# Seminar notes: redesigning a three-helix minibinder against a YpoC-like domain

Our target was the YpoC-like domain-containing protein from Bacillales, and our binder was a 94-residue minibinder.

Target sequence: MPIDGKRFDKEALSPYFTDWETKRETIEALYAQKDKRAAEKMRDAVEMYERLLELGGVETDVRSGREVYRLSPLNGDERLEFVKAKLTSHYAYVQLDALFGEMKKKAARLAVRLK

Starting binder, the first parent: NRRLRRIRKRLDAFDRRVEELQEKADDGGAAKFVKKFLRLLFKHGNNLRDAVEDLEEDPQPDEEDEAEDAVDELNDILDRFEDVLFRRRFRRRR

Predicted structure:
Amino acid sequence: MPIDGKRFDKEALSPYFTDWETKRETIEALYAQKDKRAAEKMRDAVEMYERLLELGGVETDVRSGREVYRLSPLNGDERLEFVKAKLTSHYAYVQLDALFGEMKKKAARLAVRLK
Amino acid sequence: NRRLRRIRKRLDAFDRRVEELQEKADDGGAAKFVKKFLRLLFKHGNNLRDAVEDLEEDPQPDEEDEAEDAVDELNDILDRFEDVLFRRRFRRRR
Repeated sequence: MPIDGKRFDKEALSPYFTDWETKRETIEALYAQKDKRAAEKMRDAVEMYERLLELGGVETDVRSGREVYRLSPLNGDERLEFVKAKLTSHYAYVQLDALFGEMKKKAARLAVRLK
Repeated sequence: NRRLRRIRKRLDAFDRRVEELQEKADDGGAAKFVKKFLRLLFKHGNNLRDAVEDLEEDPQPDEEDEAEDAVDELNDILDRFEDVLFRRRFRRRR
């Protein structure tokens, strides 16, 4: 299931990003209404985000020598922990939305690089 | 490199915005989770500044594009944060 280091299929990821675009509008509306269903939808979105990380595969970070997800945004682990810490918070949504957007841009750049 | 100097100036402005919001959050008694958001955002800006410094030593056009996009994203995140923060403080005031 993970994309290997020589191949990267951005089209396989596209349904996930499209699904996020649909979910984000709903989640934002639920938060604006203070509807507790926002947290459930946020939990589903976090699972999808983590699935995208796995599908993107890993690489070695030149600076640290550590294995990192190729699609992980800058400081992505700590930012994701922030999101998970309080799924009832509208601020968690702001962070998660930023993470998805940054991941989408990284996916596009990786596809060009590996082409 | 003029592009990278411009990016650094934008990060300086971003840092000042975050510091101002941190002061307002402290003065307004903001919740710990809100203050943590700002702390992480400030750290994110610092990590980007470090990456820009590395790029200045070994410029790569595609990485310069990424750095500029990252600064745009930091500002977008901060704008969205302010919208939530001030909407909660001023929404339905009477």

Every structure and every effect I describe was computed, a model's prediction that no experiment has yet checked.

1. We began with two mutations together: K to N at position 43, on helix 2, and E to Y at position 66, on helix 3. In the parent, K43 lay against the target's E78 and formed a salt bridge with it, while E66 did the same with the target's R109. Given both mutations, the binder was predicted to bind the target far worse, so the parent stayed. N43 kept only a faint contact with E78. Y66 still reached R109, touched K106 and hydrogen-bonded to the backbone of L74. The likely reason is that two charge pairs were lost at once, though we can't divide the blame.

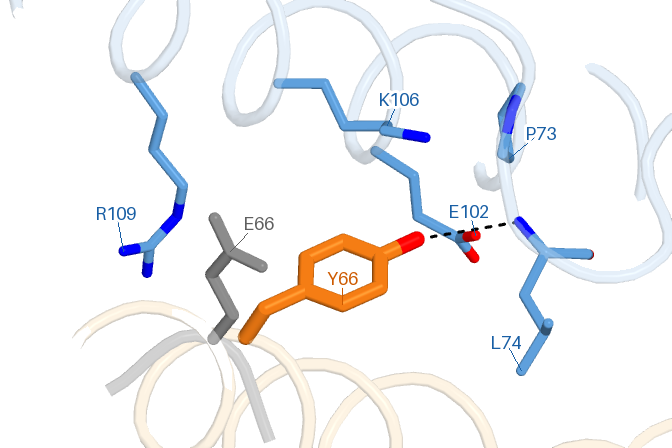
Close-up of E to Y at position 66, with the old side chain in gray, the new one in orange and target residues P73, L74, E102, K106 and R109 in blue. Dashes in these pictures mark polar contacts in a single prediction; the discussion ignores those that don't recur across predictions.

2. Next came D to E at position 69 and L to F at position 85, both on helix 3. D69 held a salt bridge with the target's R109, and L85 just grazed the target's Y91. The double variant, set against the parent, was predicted to be a far weaker binder of the target, and it was dropped. The model didn't settle on a reliable arrangement, so there were no new contacts to read. D to E keeps the charge, which makes the bulkier F85 a suspect, but nothing here isolates it.

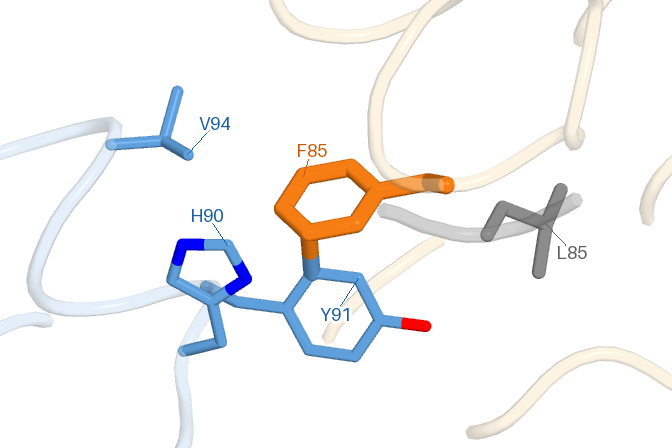
Close-up of L to F at position 85, with target residues H90, Y91 and V94.

3. This round paired F to R at position 33, on helix 2, with D to Q at position 69. F33 was a broad hydrophobic contact, touching F82, K86, S89, Y91 and A92 of the target. D69 made its salt bridge with R109. Judged against the parent, the pair was predicted to confer much diminished binding, and the parent stayed. R33 kept only Y91, while Q69 swapped the salt bridge for a hydrogen bond to R109. A charged side chain probably suits this largely nonpolar patch poorly, especially with K86 nearby, but the change at 69 may have contributed.

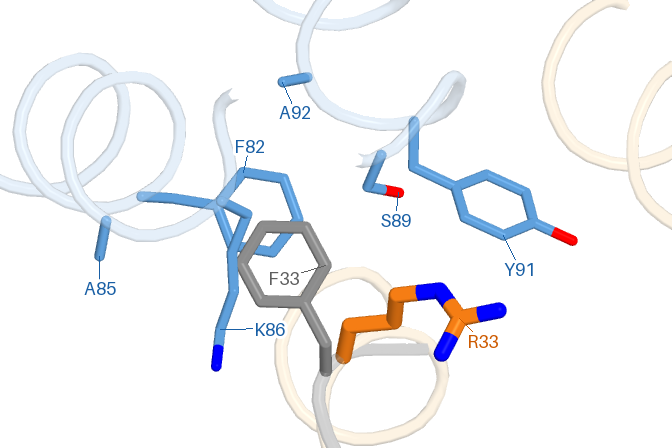
Close-up of F to R at position 33, with target residues F82, A85, K86, S89, Y91 and A92.

4. Then a single mutation, A to L at position 67 on helix 3, where the small A67 had no steady contact with the target. If the binder was given this mutation, the prediction was that it would bind the target no differently, and we kept the parent. L67 only brushed the target's L74. Elsewhere, the binder's H44 gained a hydrogen bond to R79, while F33 and F37 each lost some contacts. A larger greasy side chain seems to gain little at a spot that offers it so little to touch.

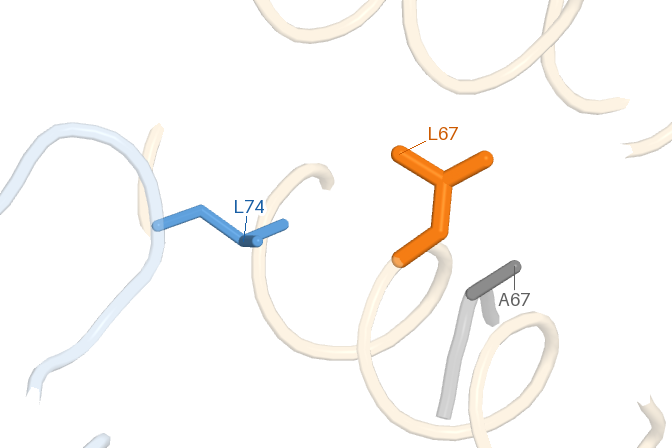
Close-up of A to L at position 67, with target residue L74.

5. Now F to L at position 37, on helix 2, together with R to F at position 88, on helix 3. F37 sat against F82, Y91, V94 and Q95 of the target, and R88 had no steady contact. The double variant, set against the parent, was predicted to be a far weaker binder, and it went no further. Again the model gave no dependable arrangement, so the contacts can't explain the result. Losing the aromatic ring at 37 is a plausible cause, but this pair alone couldn't show it.

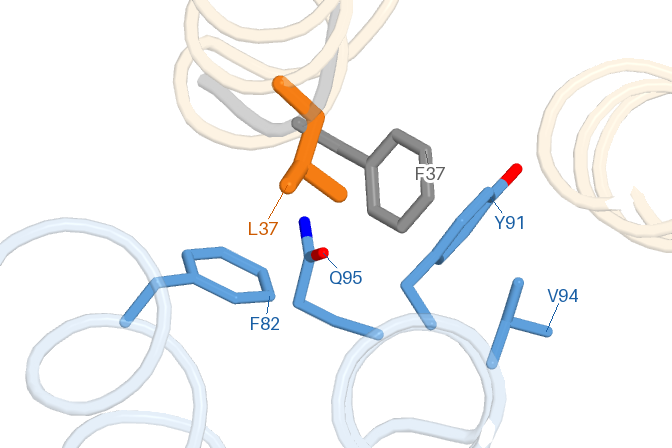
Close-up of F to L at position 37, with target residues F82, Y91, V94 and Q95.

6. Position 37 came up again, this time F to Y, alongside R to A at position 80 on helix 3. R80 touched the target's V94 and formed a salt bridge with D97, although the target's R24, of like charge, was close by. Judged against the parent, the pair was predicted to confer diminished binding, a plain loss rather than a large one, and the parent stayed. Y37 kept F82 and Y91 but lost V94 and Q95. A80 still touched V94, but it had no charge to offer D97. Either change could have hurt.

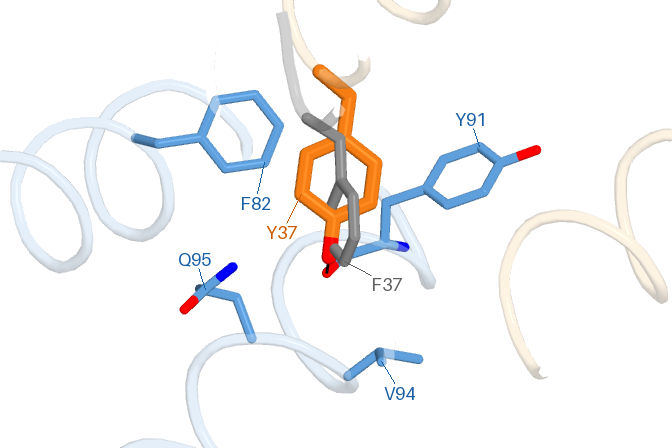
Close-up of F to Y at position 37, with target residues F82, Y91, V94 and Q95.

7. Here we had D to S at position 54, on helix 2, and I to V at position 77, on helix 3. D54 made a salt bridge with the target's R63, and I77 lay against A98. Given both, the binder was predicted to bind the target about as well as before, so the parent was retained. S54 had no steady contact, and V77 touched V94 and A98 only lightly. The R63 salt bridge may therefore add little, and V is a mild change from I, being nonpolar and only slightly smaller.

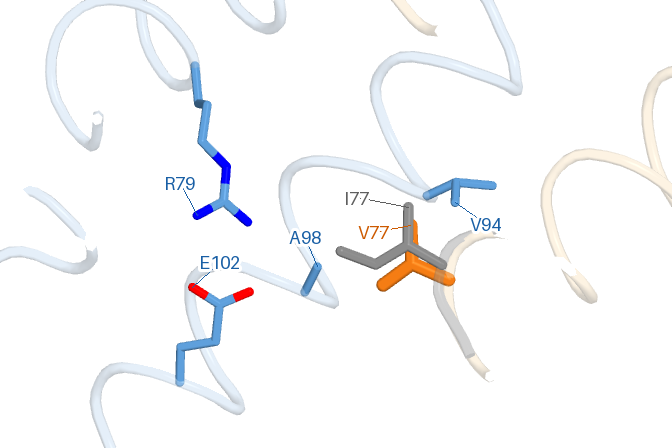
Close-up of I to V at position 77, with target residues R79, V94, A98 and E102.

8. The next pair was L to I at position 40, on helix 2, and I to K at position 77. L40 sat against E78 and F82 of the target, and I77 against A98. The double variant, set against the parent, was predicted to be a far weaker binder, and the parent stayed. No reliable arrangement emerged, so there were no contacts to compare. Putting a charge where a nonpolar side chain had met an alanine is a reasonable suspect, but the change at 40 came with it.

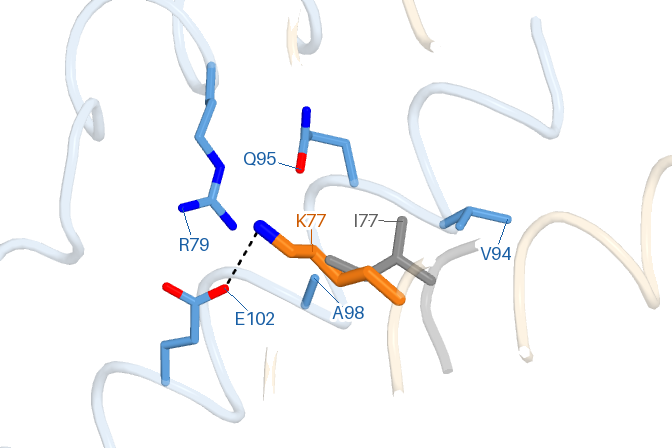
Close-up of I to K at position 77, with target residues R79, V94, Q95, A98 and E102.

9. A quieter position followed: R to Q at position 39, on helix 2. R39 had no steady contact with the target. Judged against the parent, this mutation was predicted to confer no real change in binding, and it wasn't carried forward. Q39 made no steady contact either. Removing a positive charge that wasn't engaging the target would be expected to matter little.

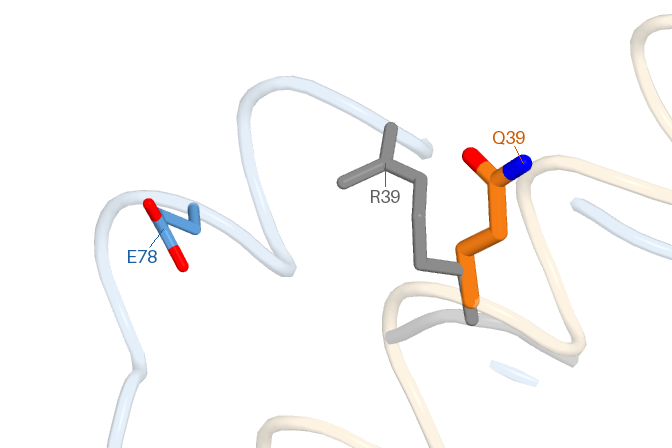
Close-up of R to Q at position 39, with target residue E78.

10. We moved to H to Y at position 44, on helix 2, where H44 touched the target's L74. If the binder was given this mutation, the prediction was that it would bind the target about equally well, and the parent stayed. That is worth a pause, because Y44 looked busier: it touched L74, R79 and E102 and hydrogen-bonded to E102. Meanwhile, the binder's L40 lost its contact with E78, which may have offset the gain.

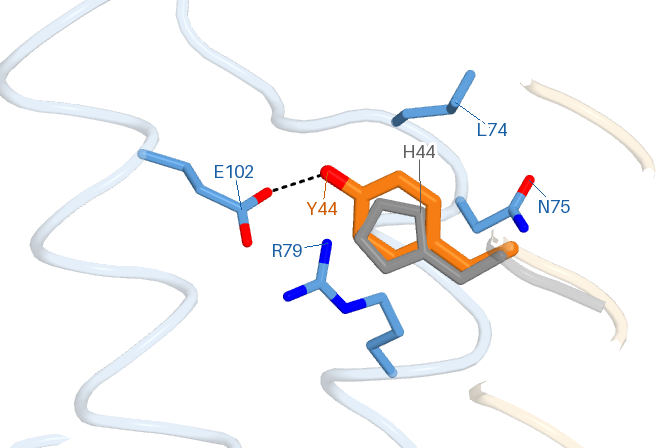
Close-up of H to Y at position 44, with target residues L74, N75, R79 and E102.

11. Two neighbors on helix 2 changed together: F to Y at position 37 and L to I at position 40. F37 touched F82, Y91, V94 and Q95, and L40 touched E78 and F82. The double variant, set against the parent, was predicted to be a far weaker binder, and it was set aside. Y37 lost only V94, and I40 lost E78. The binder's F33 also gave up F82, S89 and A92. Small changes of polarity and shape in this hydrophobic stretch seem costly, though we can't say which one mattered more.

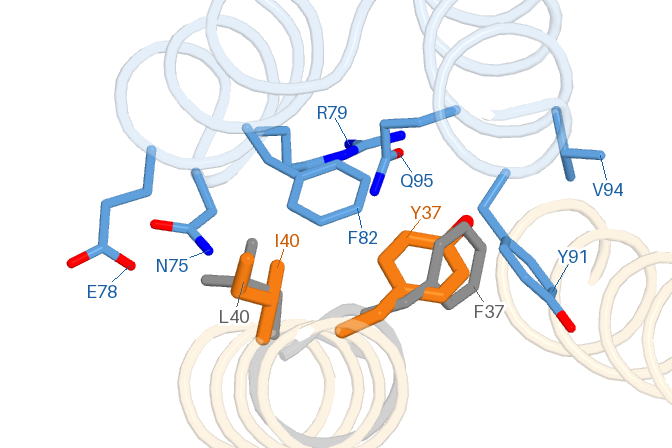
Close-up of F to Y at position 37 and L to I at position 40, with target residues N75, E78, R79, F82, Y91, V94 and Q95.

12. Back to position 43, with K to Y alone. K43 touched the target's E78 and held a salt bridge with it. Judged against the parent, the mutation was predicted to confer much diminished binding, and the parent stayed. Y43 touched N75 instead, and F33 again lost F82, S89 and A92. The binder's E66 picked up a salt bridge with K106, which evidently didn't compensate. The simplest reading is that E78 wants a positive partner, and tyrosine can't supply one.

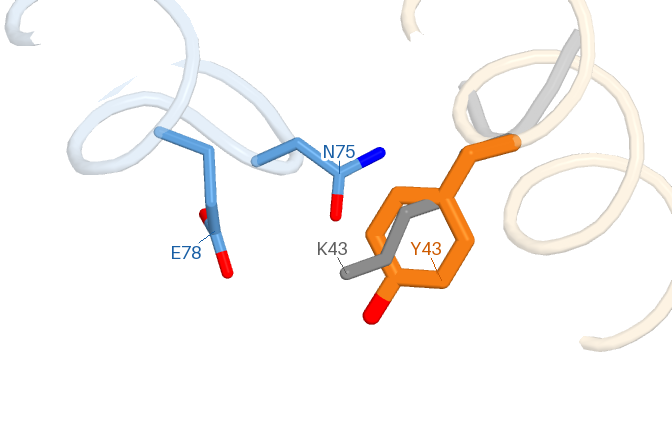
Close-up of K to Y at position 43, with target residues N75 and E78.

13. Another lysine on helix 2: K to A at position 36, where K36 lay against the target's F82. If the binder was given this mutation, it was predicted to bind the target far worse, and it was not kept. A36 hardly reached F82, and F33 lost its contacts with F82, S89 and A92. The long side chain of lysine probably covers part of F82 that alanine is too short to cover.

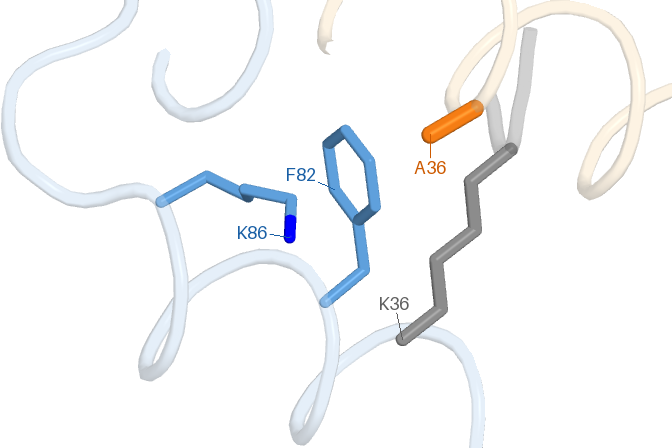
Close-up of K to A at position 36, with target residues F82 and K86.

14. This round tested F to L at position 37 by itself. F37 was the residue touching F82, Y91, V94 and Q95. The single variant, set against the parent, was predicted to be a far weaker binder, and the parent stayed. The model again found no trustworthy arrangement, so we had no contacts to inspect. With nothing else changed, though, the loss belongs to this position. Leucine is greasy but not aromatic, and the ring appears to matter beside F82 and Y91.

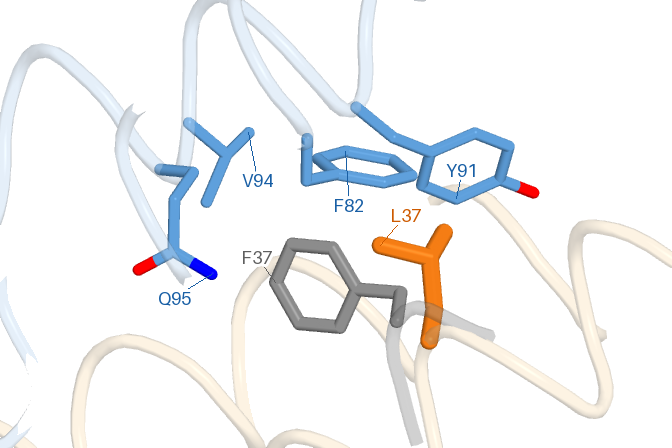
Close-up of F to L at position 37 on its own, with target residues F82, Y91, V94 and Q95.

15. Two mutations came in together: H to Q at position 44 and E to L at position 63, on helix 3. H44 touched L74, and E63 had no steady contact with the target. Judged against the parent, the pair was predicted to confer improved binding, so both were carried forward into a new parent. Q44 now touched R79 and hydrogen-bonded to it, while L63 still had no steady contact. The polar match at R79 is a plausible source of the gain, but E63L was never tested apart from it.

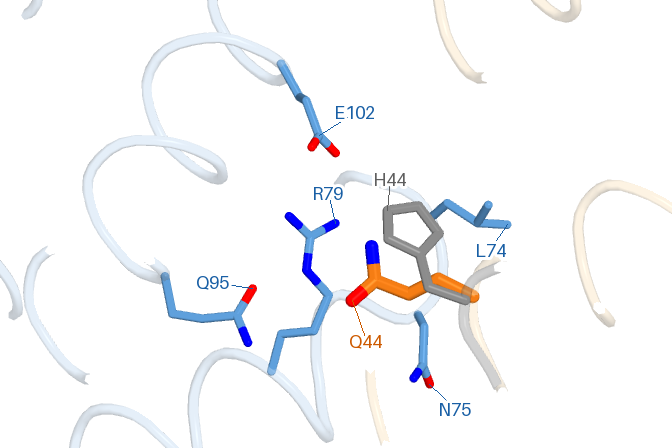
Close-up of H to Q at position 44, with target residues L74, N75, R79, Q95 and E102.

16. On that new parent we tried E to D at position 73, on helix 3. E73 made a salt bridge with the target's K105 while lying against E102, which has the same charge. If the binder was given this mutation, it was predicted to bind the target better, and D73 became part of the parent. The contacts were the same as before: K105, and E102 still close. They don't explain the gain; the shorter acid may simply sit more comfortably there.

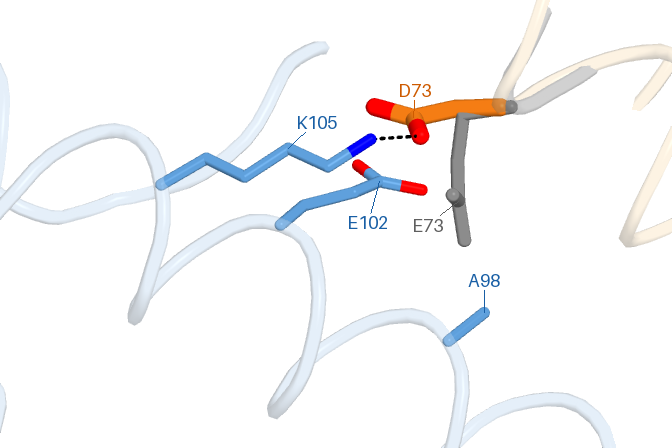
Close-up of E to D at position 73, with target residues A98, E102 and K105.

17. Then L to F at position 40, alone, with L40 touching E78 and F82. The variant, set against the parent, was predicted to be a far weaker binder, and the parent stayed. F40 touched E78 and R79 but no longer F82. Around it, F37 lost V94, Q44 lost its hydrogen bond to R79, and N47 lost L74. The bulkier ring probably crowds its neighbors.

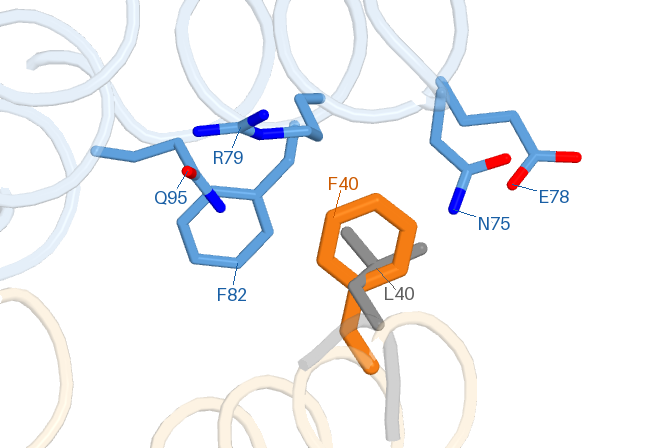
Close-up of L to F at position 40, with target residues N75, E78, R79, F82 and Q95.

18. The same L to F at position 40 returned with I to S at position 77. L40 touched E78 and F82, and I77 touched A98. Judged against the parent, the pair was predicted to confer much diminished binding, and it was dropped. F40 kept both E78 and F82 this time, but F37 lost Y91, and the small, polar S77 made only light contact with V94, A98 and E102. Since F40 alone had already fared as badly, the part played by S77 stays unclear.

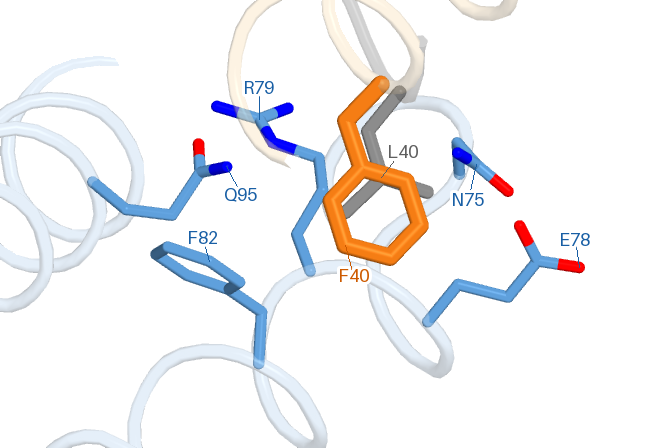
Close-up of L to F at position 40 from the pair with I to S at position 77, with target residues N75, E78, R79, F82 and Q95.

19. We also tried L to S at position 40 with N to E at position 47, both on helix 2. L40 touched E78 and F82, and N47 touched L74. Given both, the binder was predicted to bind the target worse, a plain drop, and the parent stayed. S40 lost both side-chain contacts, leaving a hydrogen bond from its backbone to N75. E47 touched L74 and N75 and hydrogen-bonded to the backbone of N75. Those polar gains apparently didn't repay the lost hydrophobic contact at 40.

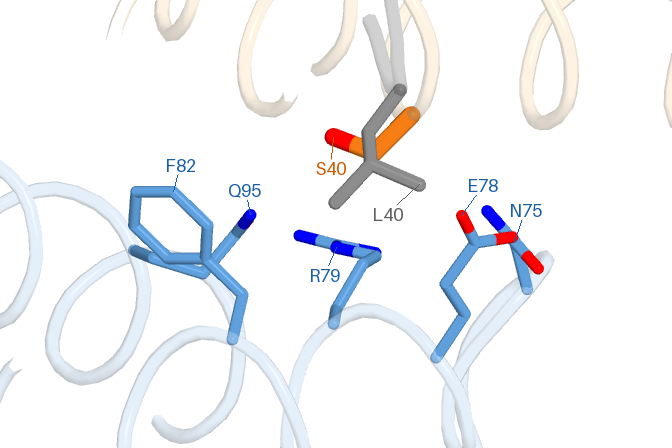
Close-up of L to S at position 40, with target residues N75, E78, R79, F82 and Q95.

The best design overall was therefore the parent from round 16, carrying Q44, L63 and D73, and it was predicted to bind better than the starting binder.

Final binder: NRRLRRIRKRLDAFDRRVEELQEKADDGGAAKFVKKFLRLLFKQGNNLRDAVEDLEEDPQPDLEDEAEDAVDDLNDILDRFEDVLFRRRFRRRR

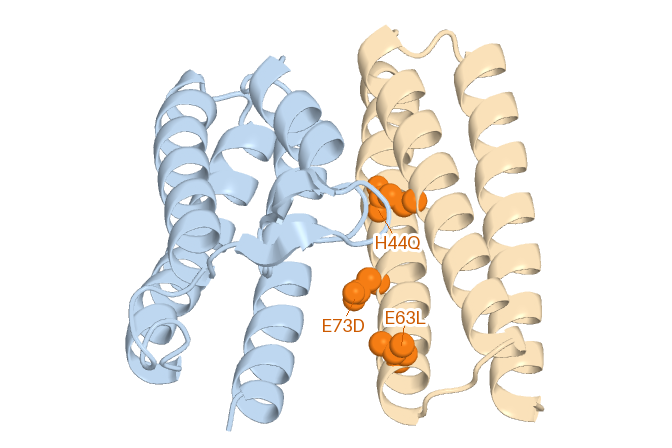
The whole final complex, with the target in pale blue, the binder in pale orange and the side chains that differ from the start shown as orange spheres.

So what does this target want from a binder? The predictions favor a hydrophobic stretch on helix 2, set against the target's F82 and Y91. Position 37 should stay phenylalanine: leucine alone failed badly, and tyrosine lost ground both times, though always with a partner mutation. Position 40 favors leucine. Phenylalanine alone was much worse, and isoleucine and serine did poorly in combinations. At position 33, keep the aromatic side chain and be wary of charge, remembering that arginine was tried only alongside a change at 69.

Around that stretch, lysine is favored at 43, opposite E78, and at 36, against F82; tyrosine at 43 and alanine at 36 were each very costly alone. At 44, a polar side chain that can hydrogen-bond to R79 looks promising, but glutamine's gain is shared with L63.

On helix 3, an acid at 73 suits K105, and aspartate was predicted to beat glutamate. Acids at 66 and 69 face R109 and are sensible to keep, though neither was tested alone. Position 77 seems to accept valine in place of isoleucine, while lysine and serine appeared only in failing pairs. R80, paired with D97, is also worth keeping, with the same caution.

Positions 39 and 67 looked tolerant, and the salt bridge from 54 to R63 seemed dispensable. Above all, the predictions advise against trading the hydrophobic contacts of helix 2 for new polar ones: several variants gained contacts elsewhere and still came out behind.